A minibinder for integration host factor subunit alpha

The starting design was a mostly helical, 83-residue minibinder that sat against the alpha subunit of integration host factor, a bacterial DNA-bending protein. Structures were modelled rather than measured, and whether an edit strengthened, weakened or maintained binding was likewise decided by computation.

Target sequence: MTKADIIEGVYEKVGFSKKESAEIVELVFDTLKETLERGDKIKISGFGNFQVRQKKARVGRNPQTGKEIEISARRVLTFRPSQVLKSALNGEAPPEDHAEIDAREEAAADAAEARGEDFDEEGMEDMEG

Starting design: PPPPYEEAEEAFAALLAEYPDEDEDDPDVYGGPAENSEYHFLYHFARQLVESPEMFLKKTLEVFKNHNPKGYERLIRLIKAAQ

This is the structural model for those sequences.
């Protein structure tokens, strides 16, 4: 499926003009991309959460070789699907408590992100062991 | 540390159960379709939206409301014009 396929679907099913359909599809993708490039989270109800983390350059240790290496700065993208989306992919109705499950998973992801920053410092301490 | 694609690959693998991609050995799997190879979520977002105009409008309005207020106003105007 390409961007052109998406635009055609919007045109046929939503009923905007072909030009308007293309403009809206481009705008939503540009909006998503720009939001992620800023490092902001995207939460889409019934679909999932996207997060881009900016990792700083640092000196790490390659676990396969044990050698110190320079790890370049980079961006890491994660996506966590909602229970509604997971259930739909499995051909099932979502659980009645799907909003609570999604909230709990989001809180767990936020905690893991905080630990990831603390984990980097904790990982340096583990190098002493 | 893990490569950038591993975290996206886990999320993408959860979505692939319904929407199998091309070759999993392809180094562009993280990026999804060729036009949007950087972001797997655009592929699955678009796929769900194309199947349901109500879902397309609802999810797109939500994205714009939260992240592009001018886009939100524009889309509202287009919906009103199209009925």
């Amino acid at each position: 499926m390409t961007k052109a396929d998406i635009i055609e679907g919007v045109y046929e099913k939503v009923g905007f003009s072909k030009k308007e359909s293309a403009e809206i599809v481009e705008l939503v993708f540009d909006t998503l991309k720009e939001t992620l490039e800023r490092g902001d989270k995207i939460k889409i109800s019934g679909f999932g959460n996207f997060q881009v983390r900016q990792k700083k350059a640092r000196v790490g240790r390659n676990p396969q070789t044990g050698k110190e290496i320079e790890i370049s700065a980079r961006r890491v993208l994660t996506f966590r699907p909602s229970q509604v989306l997971k259930s739909a992919l499995n051909g099932e109705a979502p659980p009645e408590d799907h909003a609570e499950i999604d909230a709990r998973e989001e809180a767990a992801a936020d905690a893991a992100e905080a630990r990831g920053e603390d984990f980097d410092e904790e990982g340096m301490e583990d190098m002493e062991g | 540390p893990p490569p950038p694609y591993e975290e996206a690959e886990e999320a993408f693998a959860a979505l692939l159960a319904e929407y199998p991609d091309e070759d999993e050995d392809d180094p562009d799997v993280y990026g999804g379709p060729a036009e949007n190879s950087e972001y797997h979520f655009l592929y699955h977002f678009a796929r769900q939206l194309v199947e349901s105009p109500e879902m397309f409008l609802k999810k797109t309005l939500e994205v714009f409301k939260n992240h592009n207020p001018k886009g939100y106003e524009r889309l509202i105007r287009l919906i009103k014009a199209a009925q």

The binder's second and third helices covered a hydrophobic surface running from target Ile6 and Val10 through Val28 and Leu32 to Ile44 and Phe47. Its fourth helix lay over target Phe16 and Ile24. Each step began from the working design, the best so far, and its edits were carried forward only if predicted binding improved.

Step 1. With aspartate in place of Glu38 and isoleucine in place of Leu78, predicted binding was reduced. Binder Glu38 had made no steady contact, whereas Leu78 had rested on target Phe16, Glu20 and Ile24. Isoleucine branches closer to the backbone and may have fitted less well, but the variant could not be placed reliably.

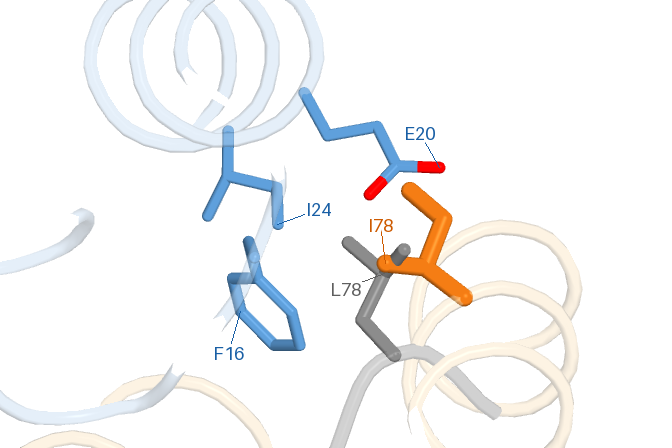
Isoleucine in place of Leu78 near target Phe16, Glu20 and Ile24, with the old side chain gray, the new one orange and target residues blue. The close-ups each come from a single predicted structure, whose polar contacts are dashed; the text counts only contacts that most of the models share.

Step 2. Glutamine in place of Pro2, methionine in place of Leu15 and valine in place of Leu75 greatly reduced predicted binding. Only binder Leu75 had been in steady contact, with target Phe16 and Ile24. The shorter valine is therefore the natural suspect, although no dependable model of the complex emerged.

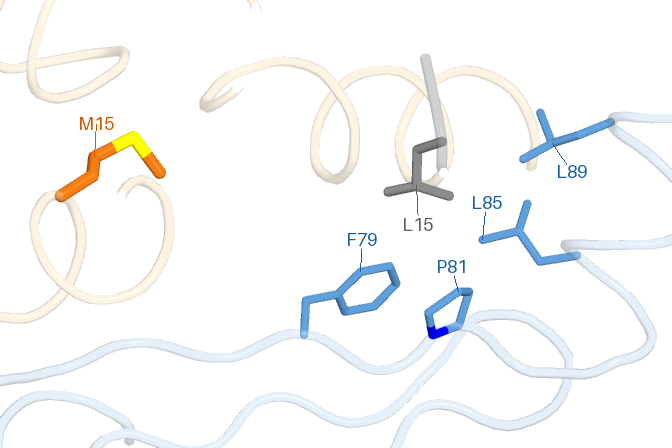
Methionine in place of Leu15, shown with target Phe79, Pro81, Leu85 and Leu89.

Step 3. Threonine in place of Val63 came with isoleucine in place of Leu75, and predicted binding was sharply reduced. Binder Val63 had sat among target Val28, Leu32 and Ile44, an oily setting for a hydroxyl group. Position 75 again received a beta-branched residue, which helices tend to disfavor. Either could have mattered, and the binding arrangement was unresolved.

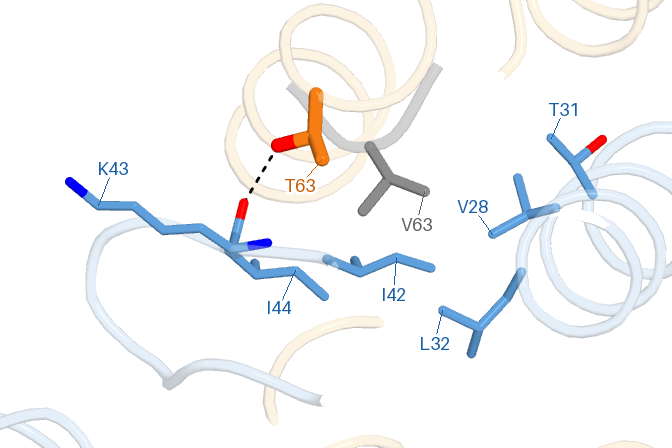
Threonine in place of Val63, near target Val28, Leu32 and Ile44.

Step 4. This step put aspartate in place of both Glu35 and Asn36, alanine in place of Glu51 and leucine in place of Phe64. Predicted binding was reduced. The first three positions had little or no contact before or after. Leucine at 64 kept target Leu27 and Thr31 but lost Val28, and as the binder shifted, its Leu75 and Leu78 left target Phe16. The larger ring may have helped to seat these helices.

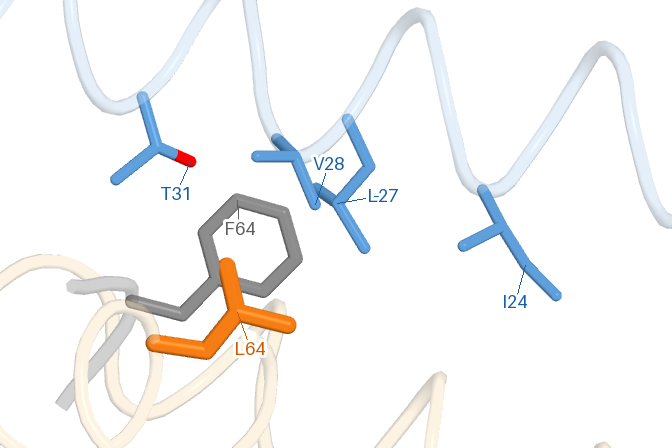
Leucine in place of Phe64, with target Ile24, Leu27, Val28 and Thr31.

Step 5. Isoleucine in place of Pro1, aspartate in place of Glu18 and lysine in place of Pro33 left predicted binding essentially unchanged. None of these positions had held a steady contact. The binder shifted, and its new Asp18 lay near the like charge of target Glu37, with no evident net cost.

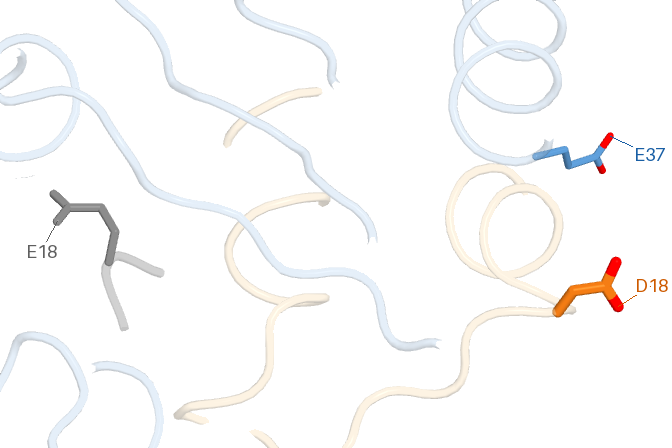
Aspartate in place of Glu18, shown with target Glu37.

Step 6. After methionine went in place of Gln48 and tyrosine in place of Phe56, predicted binding was greatly reduced. Binder Gln48 had leaned on target Phe47, and Phe56 on target Val10, Val14 and Ile24. Burying tyrosine's hydroxyl among those hydrocarbons could be costly, though there was no trustworthy model to check.

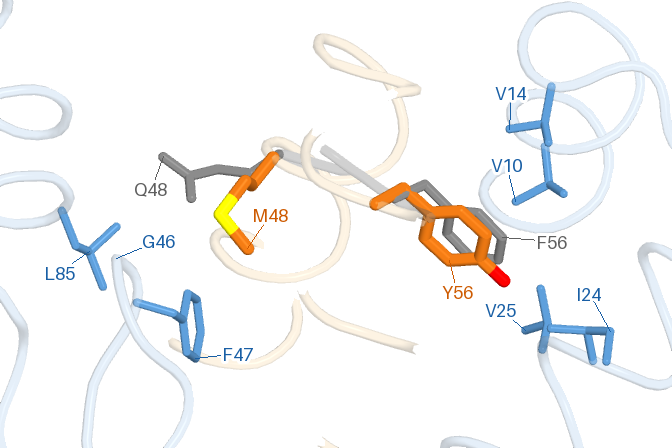
Tyrosine in place of Phe56 and methionine in place of Gln48, with target Val10, Val14, Ile24 and Phe47.

Step 7. Leucine in place of Glu9 and phenylalanine in place of Gly32 improved predicted binding. Neither position had engaged the target steadily. Now binder Leu9 met target Ala88 and Leu89, while Phe32 lay against target Leu77 and formed a backbone hydrogen bond with it, as paired strands do. The binder shifted, and its Phe12 and Leu16 reached target Phe79. The pair seems to have opened up a second binding surface, and both entered the working design.

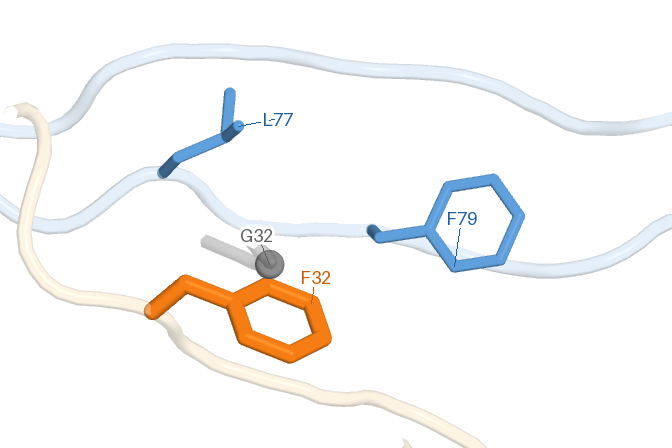
Phenylalanine in place of Gly32, beside target Leu77 and Phe79.

Step 8. Predicted binding was about unchanged by tryptophan in place of Phe32, serine in place of Phe45, phenylalanine in place of Leu49 and tryptophan in place of Ile79. The three larger side chains reached target Phe79, Phe47 and Val14, respectively. The small serine, however, gave up target Val28 and Leu32, and binder Ala34 lost its backbone bond to target Arg75. Gains and losses may have cancelled.

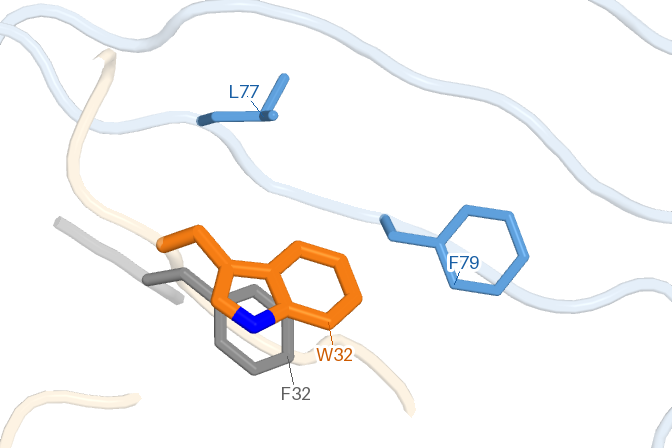
Tryptophan in place of Phe32, beside target Leu77 and Phe79.

Step 9. Next came glutamate in place of Ala34, valine in place of Phe41 and glutamate in place of Leu42, which reduced predicted binding. Binder position 34 traded its backbone bond to target Arg75 for a salt bridge with target Arg74. Position 41 lost target Leu32 and Phe50, position 42 lost target Phe29, and salt bridges to target Arg80 and Lys86 disappeared. The new charge pair apparently could not repay these losses.

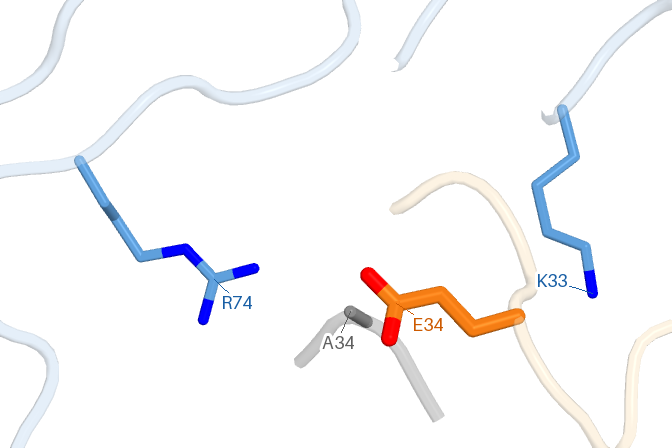
Glutamate in place of Ala34, with target Lys33 and Arg74.

Step 10. Alanine in place of Leu16, leucine in place of Phe45 and arginine in place of His67 reduced predicted binding severely. The original residues had touched target Phe79, Val28 with Leu32, and Thr35, respectively. Two hydrophobic side chains shrank at once, but with the binder's placement uncertain, no single cause could be identified.

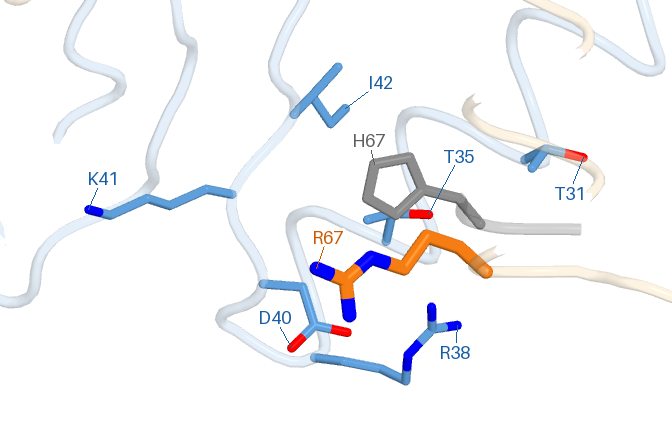
Arginine in place of His67, near target Thr31, Thr35, Arg38 and Lys41.

Step 11. With histidine in place of Gly31 and leucine in place of Phe56, predicted binding was much reduced. Binder Gly31 had grazed the target strand from Val76 to Thr78, perhaps leaving little room for a ring. Phe56 had rested on target Val10, and this was the second large drop involving its replacement. Neither explanation could be tested against a reliable structure.

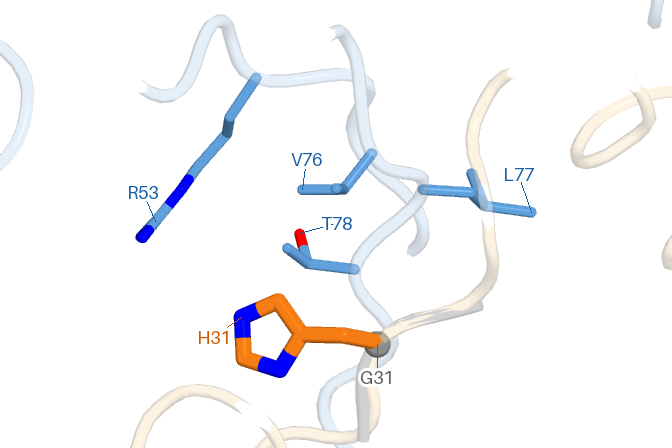
Histidine in place of Gly31, beside target Val76, Leu77 and Thr78.

Step 12. Glutamine in place of Arg47 and alanine in place of Asn68 reduced predicted binding. The glutamine gained a contact with target Met1. Binder Asn68, though, had hydrogen-bonded to target Thr31, which alanine's methyl group cannot do and now only brushed. That lost bond is the likelier cause.

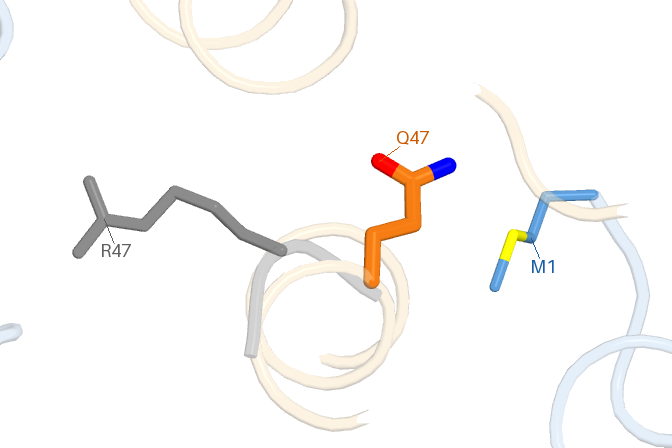
Glutamine in place of Arg47, with target Met1.

Step 13. Phenylalanine in place of Leu9, together with asparagine in place of Leu57, left predicted binding greatly reduced. Binder Leu9 had fitted against target Ala88 and Leu89, and Leu57 against target Val14 and Phe16. The first site may have been crowded and the second made too polar, but the model was too uncertain to say.

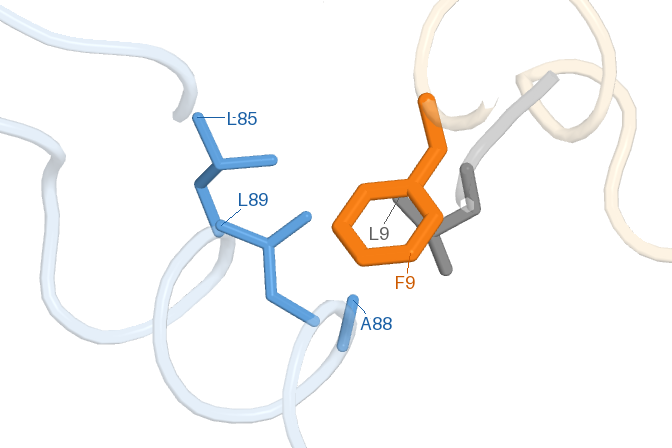
Phenylalanine in place of Leu9, with target Leu85, Ala88 and Leu89.

Step 14. The edits were isoleucine in place of Phe41, glutamate in place of Val50, phenylalanine in place of Lys59 and leucine in place of Ala82. Predicted binding improved. Binder Ile41 kept target Leu32 and Phe50 and added Leu77, so this site did not seem to need a ring, although valine had lost contact in step 9. Glu50 formed a salt bridge with target Lys13, which valine had hardly reached. Phe59 stayed on target Ile44 while giving up a hydrogen bond to the backbone of target Ser45, and Leu82 covered target Val14 as well as Phe16. All four were carried forward, their individual contributions unknown.

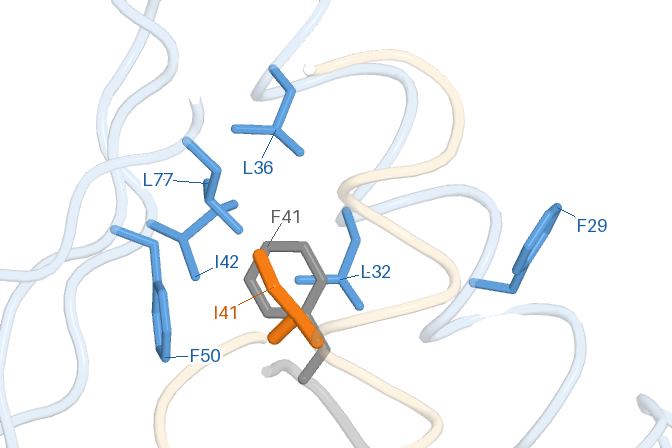
Isoleucine in place of Phe41, among target Leu32, Phe50 and Leu77.

Step 15. Predicted binding was reduced with tryptophan in place of Asp21, arginine in place of Pro27 and serine in place of Leu82. The two loop positions made no steady contact before or after. Serine kept target Phe16 but lost Val14, consistent with a preference for a larger hydrophobic residue. The binder also sat differently, so the loop edits may have contributed.

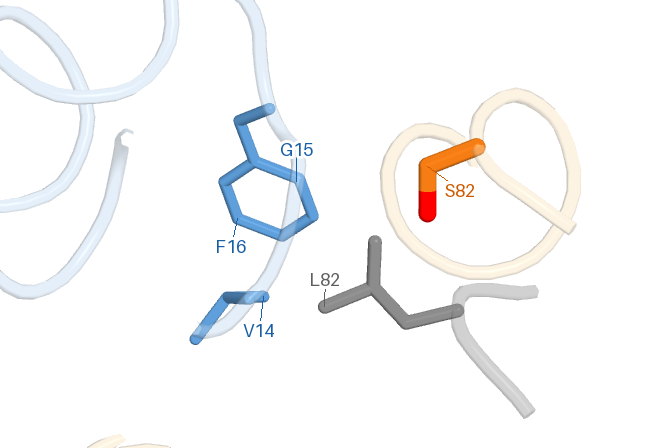
Serine in place of Leu82, with target Val14, Gly15 and Phe16.

Step 16. Lysine in place of Glu6 and isoleucine in place of Val63 left predicted binding roughly unchanged. Binder position 6 stayed clear of the target. Position 63 kept target Leu32 but lost Thr31, so the extra carbon brought no obvious benefit. Neither edit was retained.

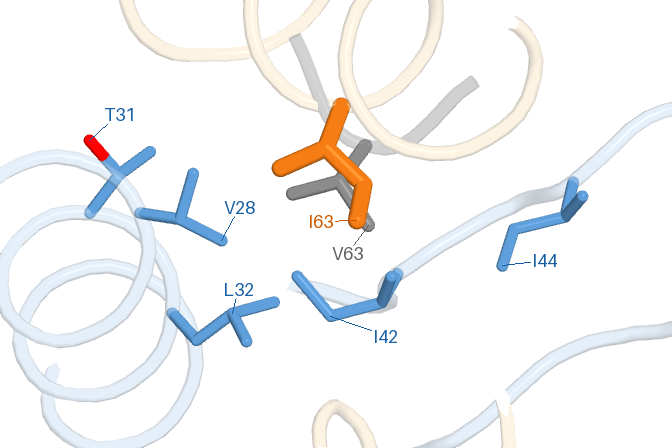
Isoleucine in place of Val63, near target Val28, Thr31 and Leu32.

Step 17. Glycine in place of Ser37 and methionine in place of His44 improved predicted binding. Binder position 37 loosened its contact with target Leu77. Histidine had only skimmed target Phe47, whereas the flexible, nonpolar methionine settled on target Phe50, plausibly the source of the gain. Other contacts came and went, and both edits joined the working design.

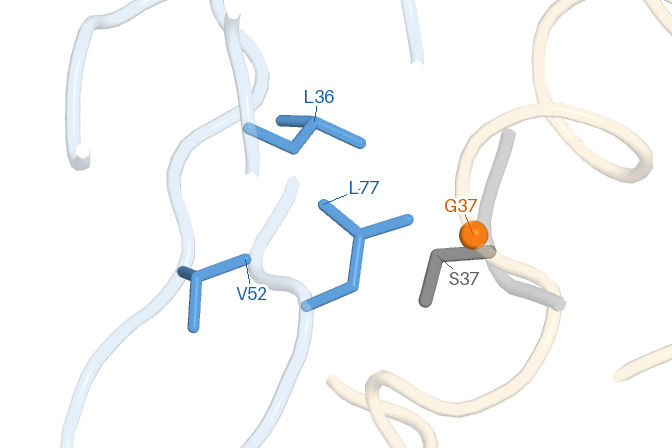
Glycine in place of Ser37, with target Leu36, Val52 and Leu77.

Step 18. With glutamate in place of Asp25, alanine in place of Glu38 and isoleucine in place of Val63, predicted binding improved. Binder position 25 remained out of contact. Alanine kept the contacts with target Phe29, Leu32 and Lys33 while removing a charge from a largely hydrophobic spot, and it suits a helix. Ile63 added target Val28 to Thr31 and Leu32, though that edit had brought no gain in step 16's combination. All three were kept.

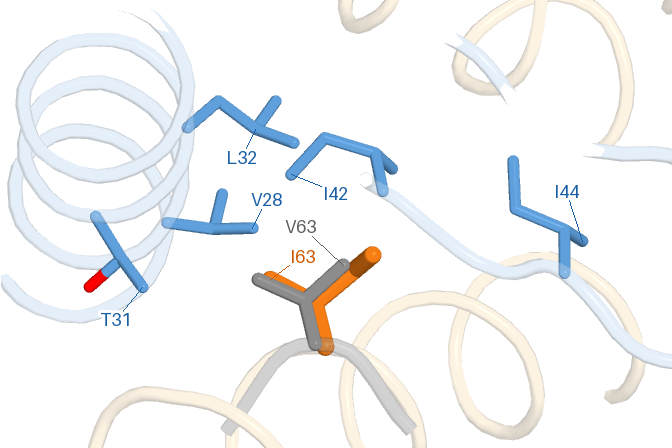
Isoleucine in place of Val63, with target Val28, Thr31, Leu32 and Ile44.

Step 19. Arginine in place of Tyr30, methionine in place of Phe32, isoleucine in place of Leu42 and phenylalanine in place of Leu57 sharply reduced predicted binding. Binder Met32 and Phe57 preserved the earlier contacts, and Ile42 added target Val28 and Leu32. Position 30, however, lost both its backbone bond to target Phe79 and its contact with target Pro81, and binder Asp28 parted from target Lys86. Loosening of this strand is the most plausible explanation.

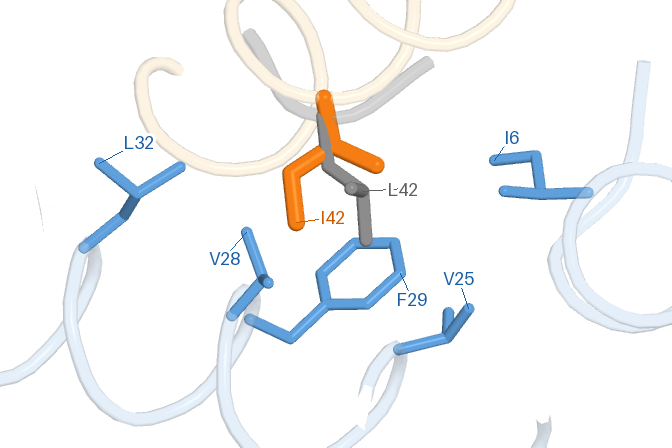
Isoleucine in place of Leu42, among target Ile6, Val28, Phe29 and Leu32.

The best design overall came from step 18 and combined the edits of steps 7, 14, 17 and 18. Its predicted binding was greatly improved over the start, and its interface was modelled with confidence.

Final design: PPPPYEEALEAFAALLAEYPDEDEEDPDVYGFPAENGAYHILYMFARQLEESPEMFLKFTLEIFKNHNPKGYERLIRLIKALQ

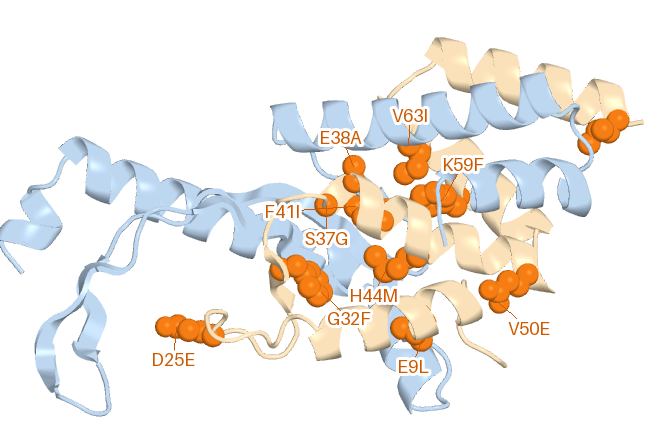
The final complex, with the target pale blue, the binder pale orange and side chains that differ from the start as orange spheres.

Although edits were never tested singly, the predictions favored a broad hydrophobic interface. On the binder, that meant Ala38, Ile41, Leu42 and Met44 around target Phe29, Leu32 and Phe50, phenylalanine at 56 and 64, and valine or isoleucine at 63. Leucines at 57, 75, 78 and 82 covered the patch around target Phe16, and Leu9 reached target Leu85 and Leu89.

They also favored a strand in which binder Tyr30, Phe32 and Ala34 bonded to the backbone of target Phe79, Leu77 and Arg75. Around it, acidic binder residues 23, 24, 26 and 28 met target arginines and lysines, while elsewhere binder Asn68 bonded to target Thr31. The predictions generally argued against polar residues at binder positions 42, 57 and 63, beta-branched ones at 75 and 78, replacing Phe56, and edits that loosened the strand pairing.